# Side-chain replacements in a minibinder against an MmcQ/YjbR family protein

The target was an MmcQ/YjbR family DNA-binding protein from Lactobacillaceae.

Target sequence: MKREKLFKFIEQKYGVLPETLWEKHPSYCVFRHNRNRKWFGIVMNVKRSSLGISQTGSEDVLDIKLDPETVEIIQNLDGFMPAYHMNKTNWISIRIGKVDDDQIFKLVDKSYKLTK

Starting binder sequence: RKPLTDKQKEILMDYIKKNIGENPTLDDADDILFKAAMDADNYDPETSYLFYNLSVSDVAEVIRRMQ

Here is the predicted structure of the unmutated complex.
Amino acid sequence: MKREKLFKFIEQKYGVLPETLWEKHPSYCVFRHNRNRKWFGIVMNVKRSSLGISQTGSEDVLDIKLDPETVEIIQNLDGFMPAYHMNKTNWISIRIGKVDDDQIFKLVDKSYKLTK
Amino acid sequence: RKPLTDKQKEILMDYIKKNIGENPTLDDADDILFKAAMDADNYDPETSYLFYNLSVSDVAEVIRRMQ
């Protein structure tokens, strides 16, 4: 999925707009709860080499917060990776171009509920 | 955006000293923002709220005061 479809889902379901907090990284978008300001998602455009992928170019990854058991189980599945930048125990990276859209939406909802 | 209180600036300054060092640079501001958000749940509610609500400008202001 393209980041725009993901952003539309998040806005429609939670009323949350992306926030760009880093001047040096304009593609980094944070999604946080309106009430408590906790982060539940971060979308970043990242060089594939920085992800340990032997391919040229960049792609969008989504970091979400999950319970440690779920992170441990899914981080080795196709399209999932140990979290980029964030804590690798409680966060996971998702290649949003490689994972089914409905699966991503369910996982975002888990992250949102966990950080509520 | 609401300015940081003196107490909040002190909390952030102490965090930076412990986790980065006493001589941070403005180039550290992006990483400090990530680290504070990652660590926020380990702190009392007031500090946790601060760390989730930081901007790059907030961090940069505190760094300038440490220089």
């Amino acid at each position: 999925m393209k980041r725009e479809k993901l952003f539309k889902f998040i806005e429609q379901k939670y009323g949350v707009l992306p926030e760009t907090l880093w001047e040096k990284h304009p593609s980094y978008c944070v999604f946080r709860h309106n009430r408590n300001r906790k982060w539940f998602g971060i979308v970043m455009n990242v060089k594939r080499s920085s992800l340990g992928i032997s391919q040229t170019g960049s792609e969008d990854v989504l970091d979400i917060k999950l319970d440690p058991e779920t992170v441990e189980i899914i981080q080795n599945l196709d399209g999932f990776m140990p979290a980029y930048h964030m804590n690798k125990t409680n966060w996971i990276s998702i290649r949003i171009g490689k994972v089914d859209d409905d699966q991503i939406f369910k996982l975002v909802d888990k992250s949102y509920k966990l950080t509520k | 955006r609401k300015p940081l209180t003196d107490k909040q600036k002190e909390i952030l300054m102490d965090y930076i000293k412990k986790n980065i060092g006493e001589n941070p640079t403005l180039d550290d501001a992006d990483d400090i923002l990530f680290k504070a958000a990652m660590d926020a749940d380990n702190y009392d509610p007031e500090t946790s709220y601060l760390f989730y609500n930081l901007s790059v400008s907030d961090v940069a202001e505190v760094i300038r005061r440490m220089q």

All structures and binding outcomes here were predicted by a model, and none was measured.

## Along the binder's second helix

The first design changed alanine 37 to leucine. The starting binder, which was the parent at this stage, could not be placed reliably on the target, so none of its residues had assignable contacts. Predicted affinity fell. The leucine design had no dependable placement either, leaving the loss unexplained.

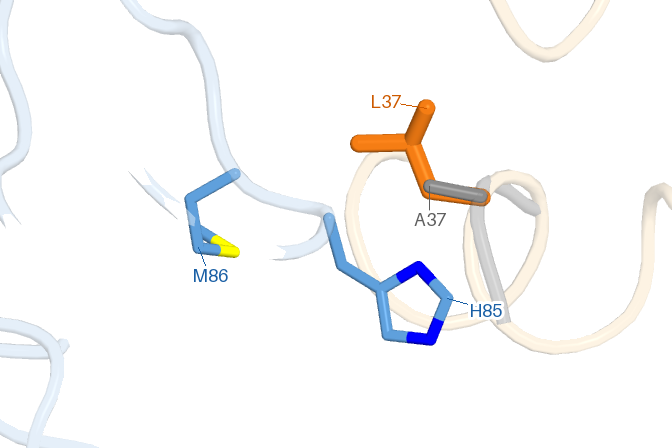
Alanine 37 to leucine, with the old binder laid onto the new pose: the old side chain is gray, the new one orange, and target His85 and Met86 blue. In every panel, a dashed line is a polar contact in that particular model; a bond that most other predictions lack is treated as absent in the text.

Aspartate 30 to isoleucine, on the same parent, exchanged a charge for a branched hydrocarbon. It scored below the parent, and its position on the target remained uncertain.

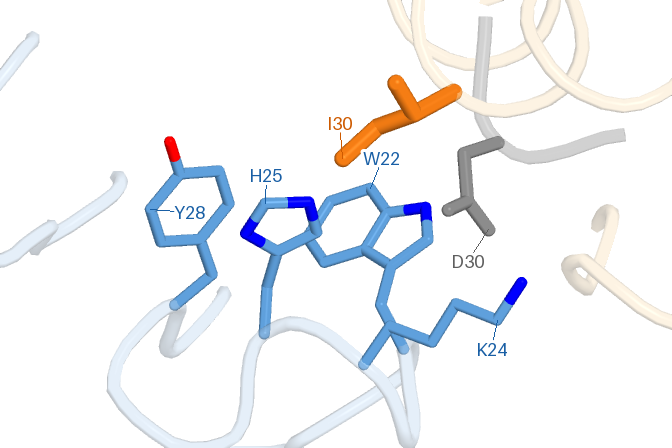
Aspartate 30 to isoleucine, with target Trp22, Lys24, His25 and Tyr28.

One helical turn earlier, aspartate 27 to serine put a small neutral side chain in place of an acid. The score was essentially unchanged, and no clear binding mode emerged.

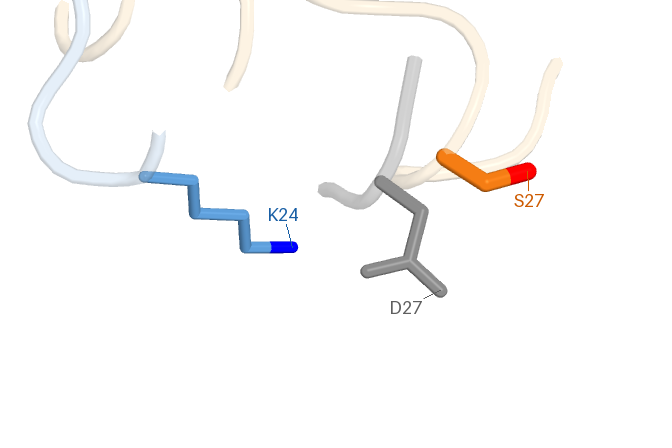
Aspartate 27 to serine, with target Lys24.

Aspartate 30 to valine brought a predicted loss. There were again no trustworthy contacts to read, but valine and isoleucine both branch at the beta carbon, which may have suited this helical position poorly.

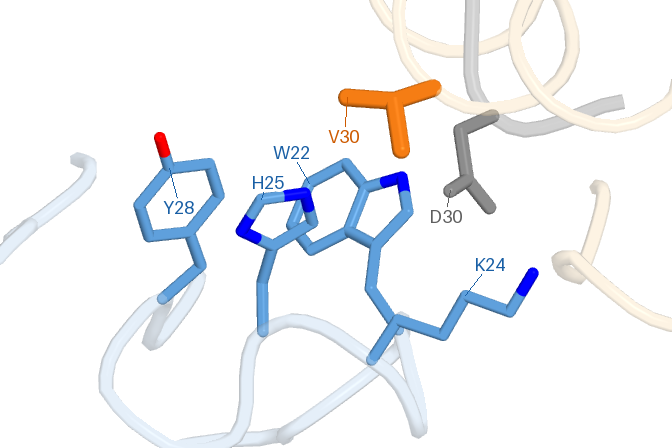
Aspartate 30 to valine, with target Trp22, Lys24, His25 and Tyr28.

Methionine 38 to isoleucine kept that position hydrophobic while changing its shape. The design scored about level with the parent and was not kept. Ile38 rested against target Met86, but that contact alone was apparently of little benefit.

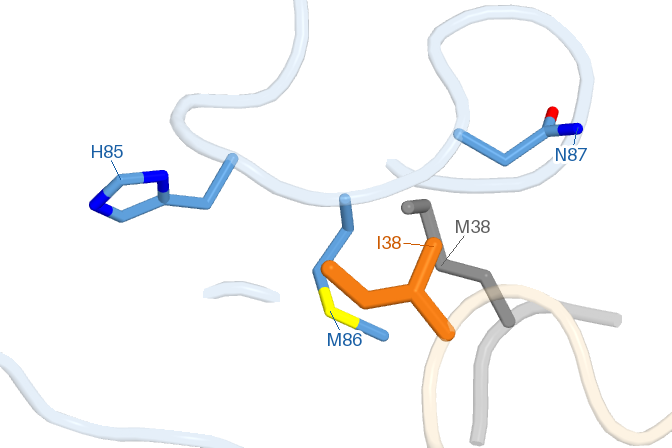
Methionine 38 to isoleucine, with target His85, Met86 and Asn87.

Aspartate 30 to alanine left predicted affinity about where it was, with the docking still unresolved. Since alanine also removed the charge, the losses with isoleucine and valine more likely came from their branched, hydrophobic bulk.

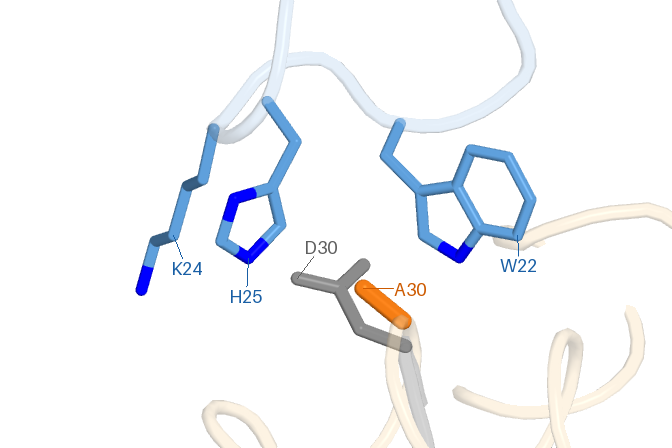
Aspartate 30 to alanine, with target Trp22, Lys24 and His25.

Aspartate 27 to glutamate kept the charge and extended its reach. It made no real difference to the score and gave no reliable complex, so the starting sequence remained the parent.

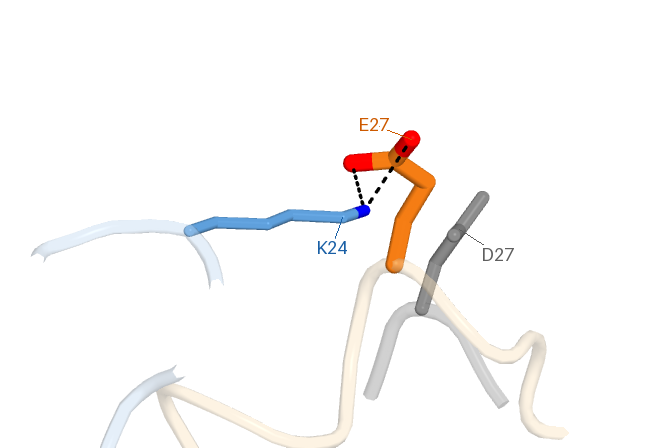
Aspartate 27 to glutamate, with target Lys24.

Methionine 38 to asparagine put a short amide in place of a flexible nonpolar chain. Predicted affinity rose sharply, and this design became the parent. Asn38 lay against target Met86 and Asn87 and hydrogen-bonded to both the backbone and the side chain of Asn87. An amide can donate and accept hydrogen bonds, which probably anchored the helix to this target loop in a way that methionine and isoleucine could not.

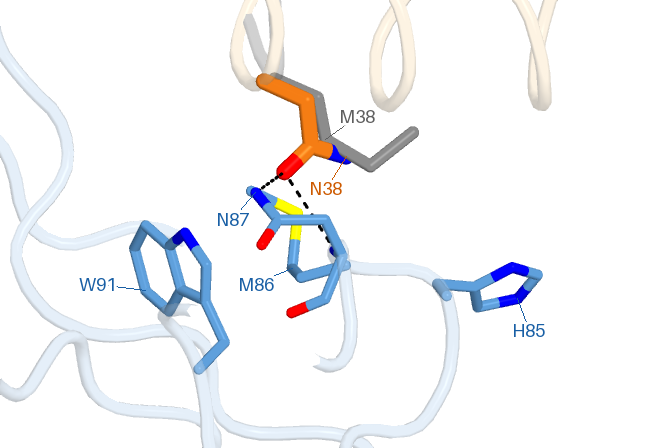
Methionine 38 to asparagine, with target His85, Met86, Asn87 and Trp91.

## The target's aromatic patch and neighboring loop

Phenylalanine 34 to isoleucine altered a binder residue that touched target Trp22, Tyr28, Trp39, Met44, His85 and Met86. The result was a large predicted loss. Ile34 reached only Trp22 and His85, suggesting that a smaller, branched side chain could not fill the space the flat ring had occupied.

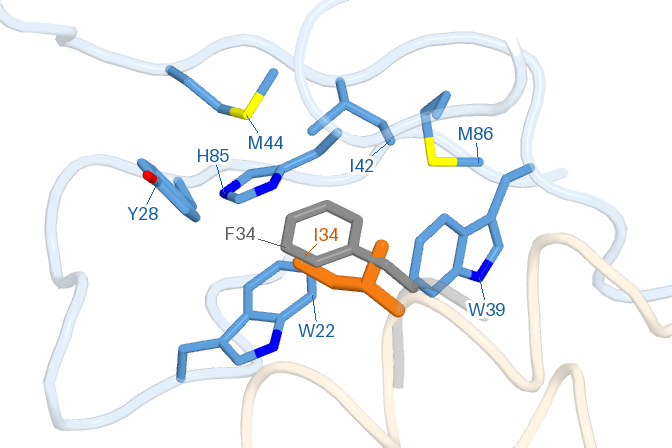
Phenylalanine 34 to isoleucine, with target Trp22, Tyr28, Trp39, Ile42, Met44, His85 and Met86.

Alanine 37 to leucine was tried again, now in a parent where Ala37 sat against target Trp39. It scored far below that parent. The binder no longer had a well-defined placement, perhaps because the space beside the tryptophan admitted little more than a methyl group.

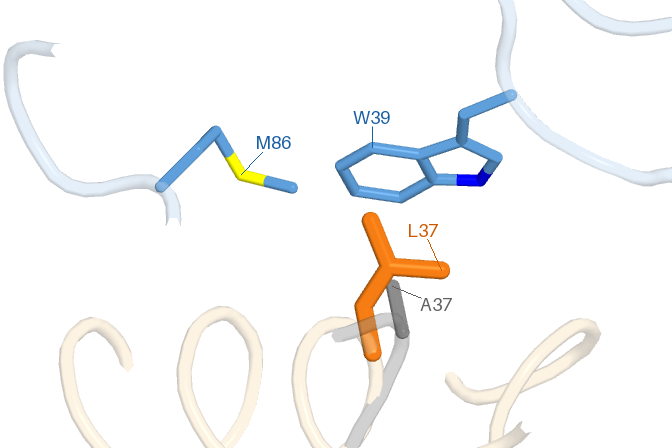
Alanine 37 to leucine, with target Trp39 and Met86.

Asparagine 38 to tyrosine replaced the amide that contacted target Met86 and bonded to Asn87. By the score, this design was far inferior, and it could not be positioned with confidence. Tyrosine can form hydrogen bonds, but its ring was probably too large and its hydroxyl too distant to stand in for the amide.

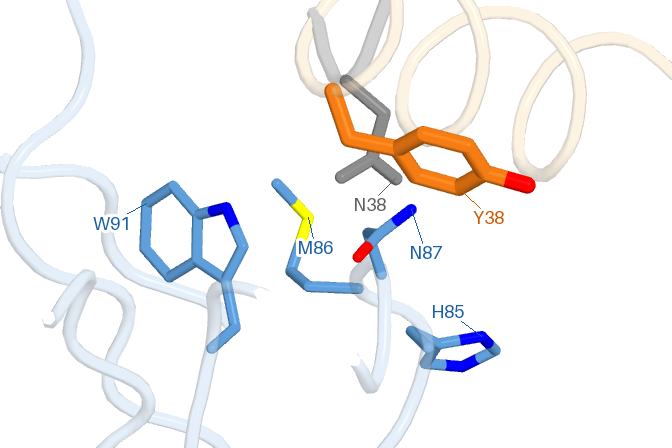
Asparagine 38 to tyrosine, with target His85, Met86, Asn87 and Trp91.

Phenylalanine 34 to lysine put a flexible, charged chain where the ring had met the target's aromatics and methionines. Predicted affinity fell steeply, and the binding mode became uncertain. Lost ring packing was the likely cause, as with isoleucine, perhaps compounded by the cost of burying a charge.

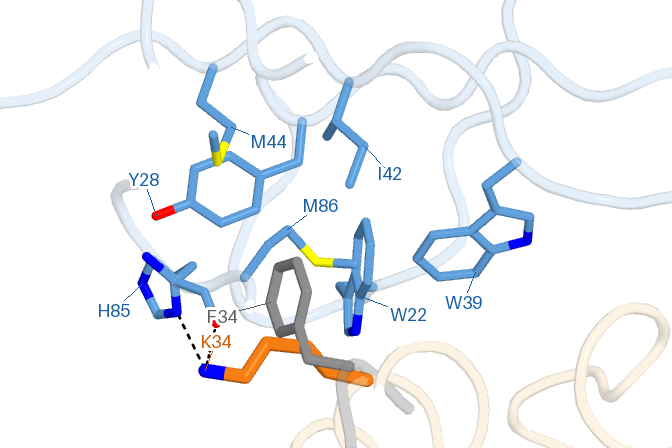
Phenylalanine 34 to lysine, with target Trp22, Tyr28, Trp39, Ile42, Met44, His85 and Met86.

## Polar contacts from the third and second helices

Asparagine 53 to serine shortened a third-helix residue that leaned on target Arg37 and hydrogen-bonded to it. The design scored above the parent and took its place, carrying both Asn38 and Ser53.

The backbones of binder Ser53 and Leu54 now hydrogen-bonded to Arg32, on a target strand. Binder Tyr49 gained contact with target Asn36, and Asn38 added a hydrogen bond to the backbone of target His85. In exchange, binder Phe34 lost touch with Trp39, and binder Asp41 lost its salt bridge to Lys38. The smaller side chain may have let the binder settle differently, so the gain could not be assigned to any single contact.

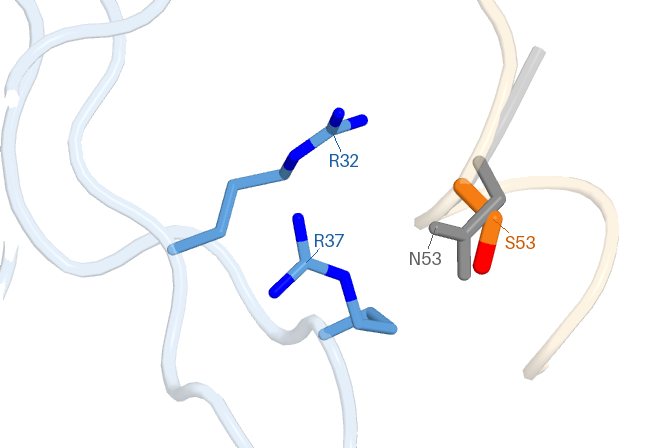
Asparagine 53 to serine, with target Arg32 and Arg37.

Asparagine 38 to methionine restored the starting residue where the amide had touched target Met86 and bonded to His85 and Asn87. The predicted loss was large. Met38 still lay against Met86 and Asn87 but made none of those hydrogen bonds, supporting the inference that this loop needed a polar partner as well as packing.

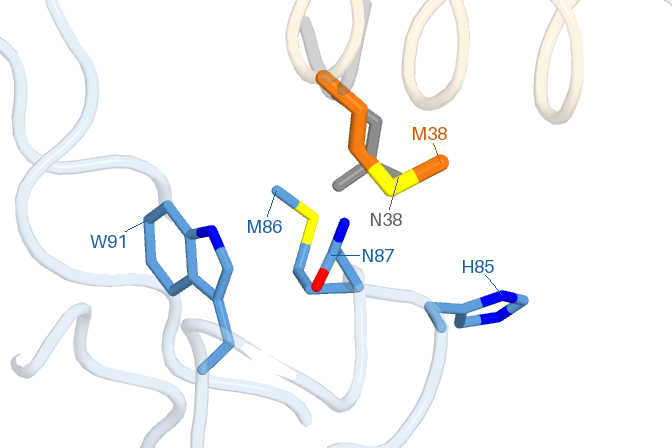
Asparagine 38 to methionine, with target His85, Met86, Asn87 and Trp91.

## The target loop around Trp22

Leucine 33 to glutamate introduced an acid where the binder had covered target Leu21 and Trp22. It scored far below the parent, with no credible docked arrangement. A carboxylate is costly to strip of water, and these largely nonpolar neighbors probably offered little in return.

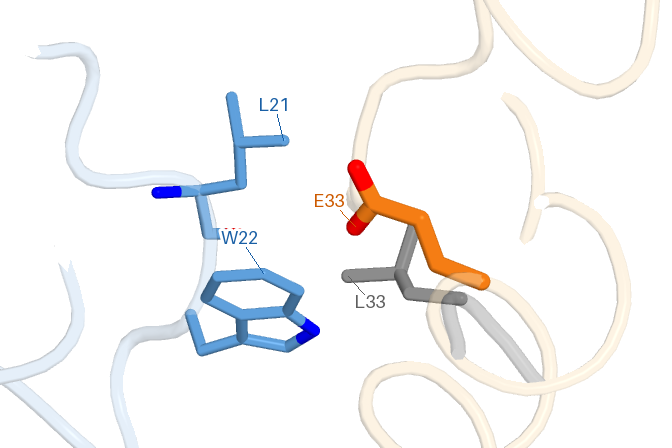
Leucine 33 to glutamate, with target Leu21 and Trp22.

Valine 56 to tyrosine enlarged a fourth-helix residue that touched target Leu21 and Glu23 and shared a backbone-to-backbone hydrogen bond with Leu21. The design was superior by the score, and the replacement was kept.

Tyr56 retained only the Glu23 contact. Elsewhere, binder Phe34 regained target Trp39, while binder Asp30 gained a hydrogen bond to the backbone of Glu23 and lost the one from its own backbone to Trp22. The local contacts did not explain the gain, which may have come from these more distant adjustments.

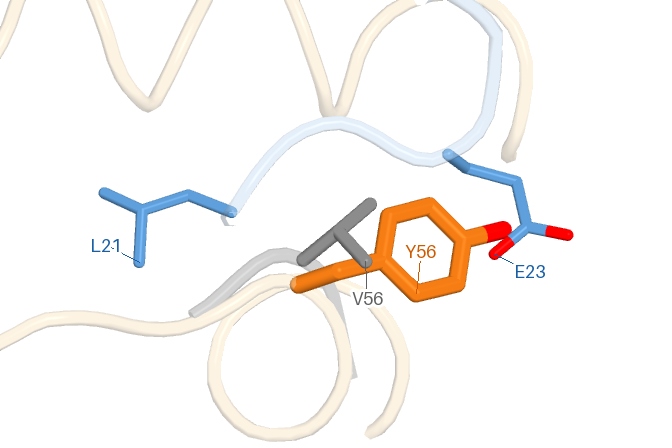
Valine 56 to tyrosine, with target Leu21 and Glu23.

## The whole interface

The best design combined methionine 38 to asparagine, asparagine 53 to serine and valine 56 to tyrosine. It scored far above the starting binder, and its interface was predicted with confidence.

Final binder sequence: RKPLTDKQKEILMDYIKKNIGENPTLDDADDILFKAANDADNYDPETSYLFYSLSYSDVAEVIRRMQ

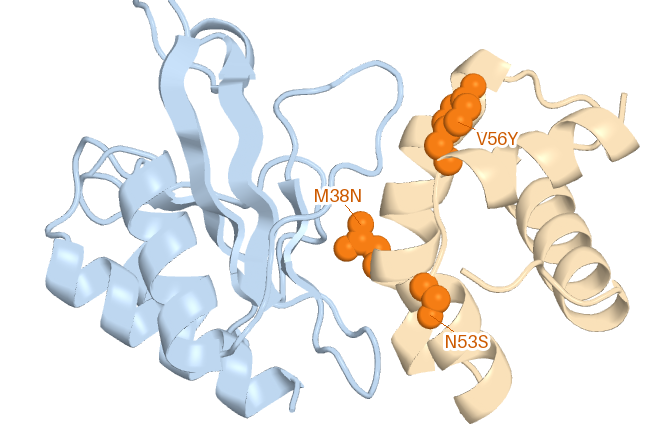
The final complex, with the target pale blue, the binder pale orange and the side chains that differ from the start as orange spheres.

The predictions favored an interface carried by the binder's second helix: a hydrophobic Leu33 against target Leu21 and Trp22, an aromatic Phe34 among the target's rings, a small Ala37 against Trp39, and the short amide of Asn38 bonded to the loop from His85 to Asn87.

Beyond that helix, they preferred serine to asparagine at binder position 53 and tyrosine to valine at 56, possibly for their effects on the overall fit. In the final model, Ser53 rested on target Arg37, while the backbones of binder Tyr52 and Leu54 bonded to Arg32. Binder Asp27 and Asp41 formed salt bridges with target Lys24 and Lys65, respectively, although position 41 was never varied and position 27 only in a poorly placed parent.

The predictions argued against isoleucine or valine at binder position 30, also tested only in that uncertain setting. They weighed most heavily against glutamate at 33, isoleucine or lysine in place of the ring at 34, the bulk of leucine at 37, and methionine or tyrosine in place of the amide at 38.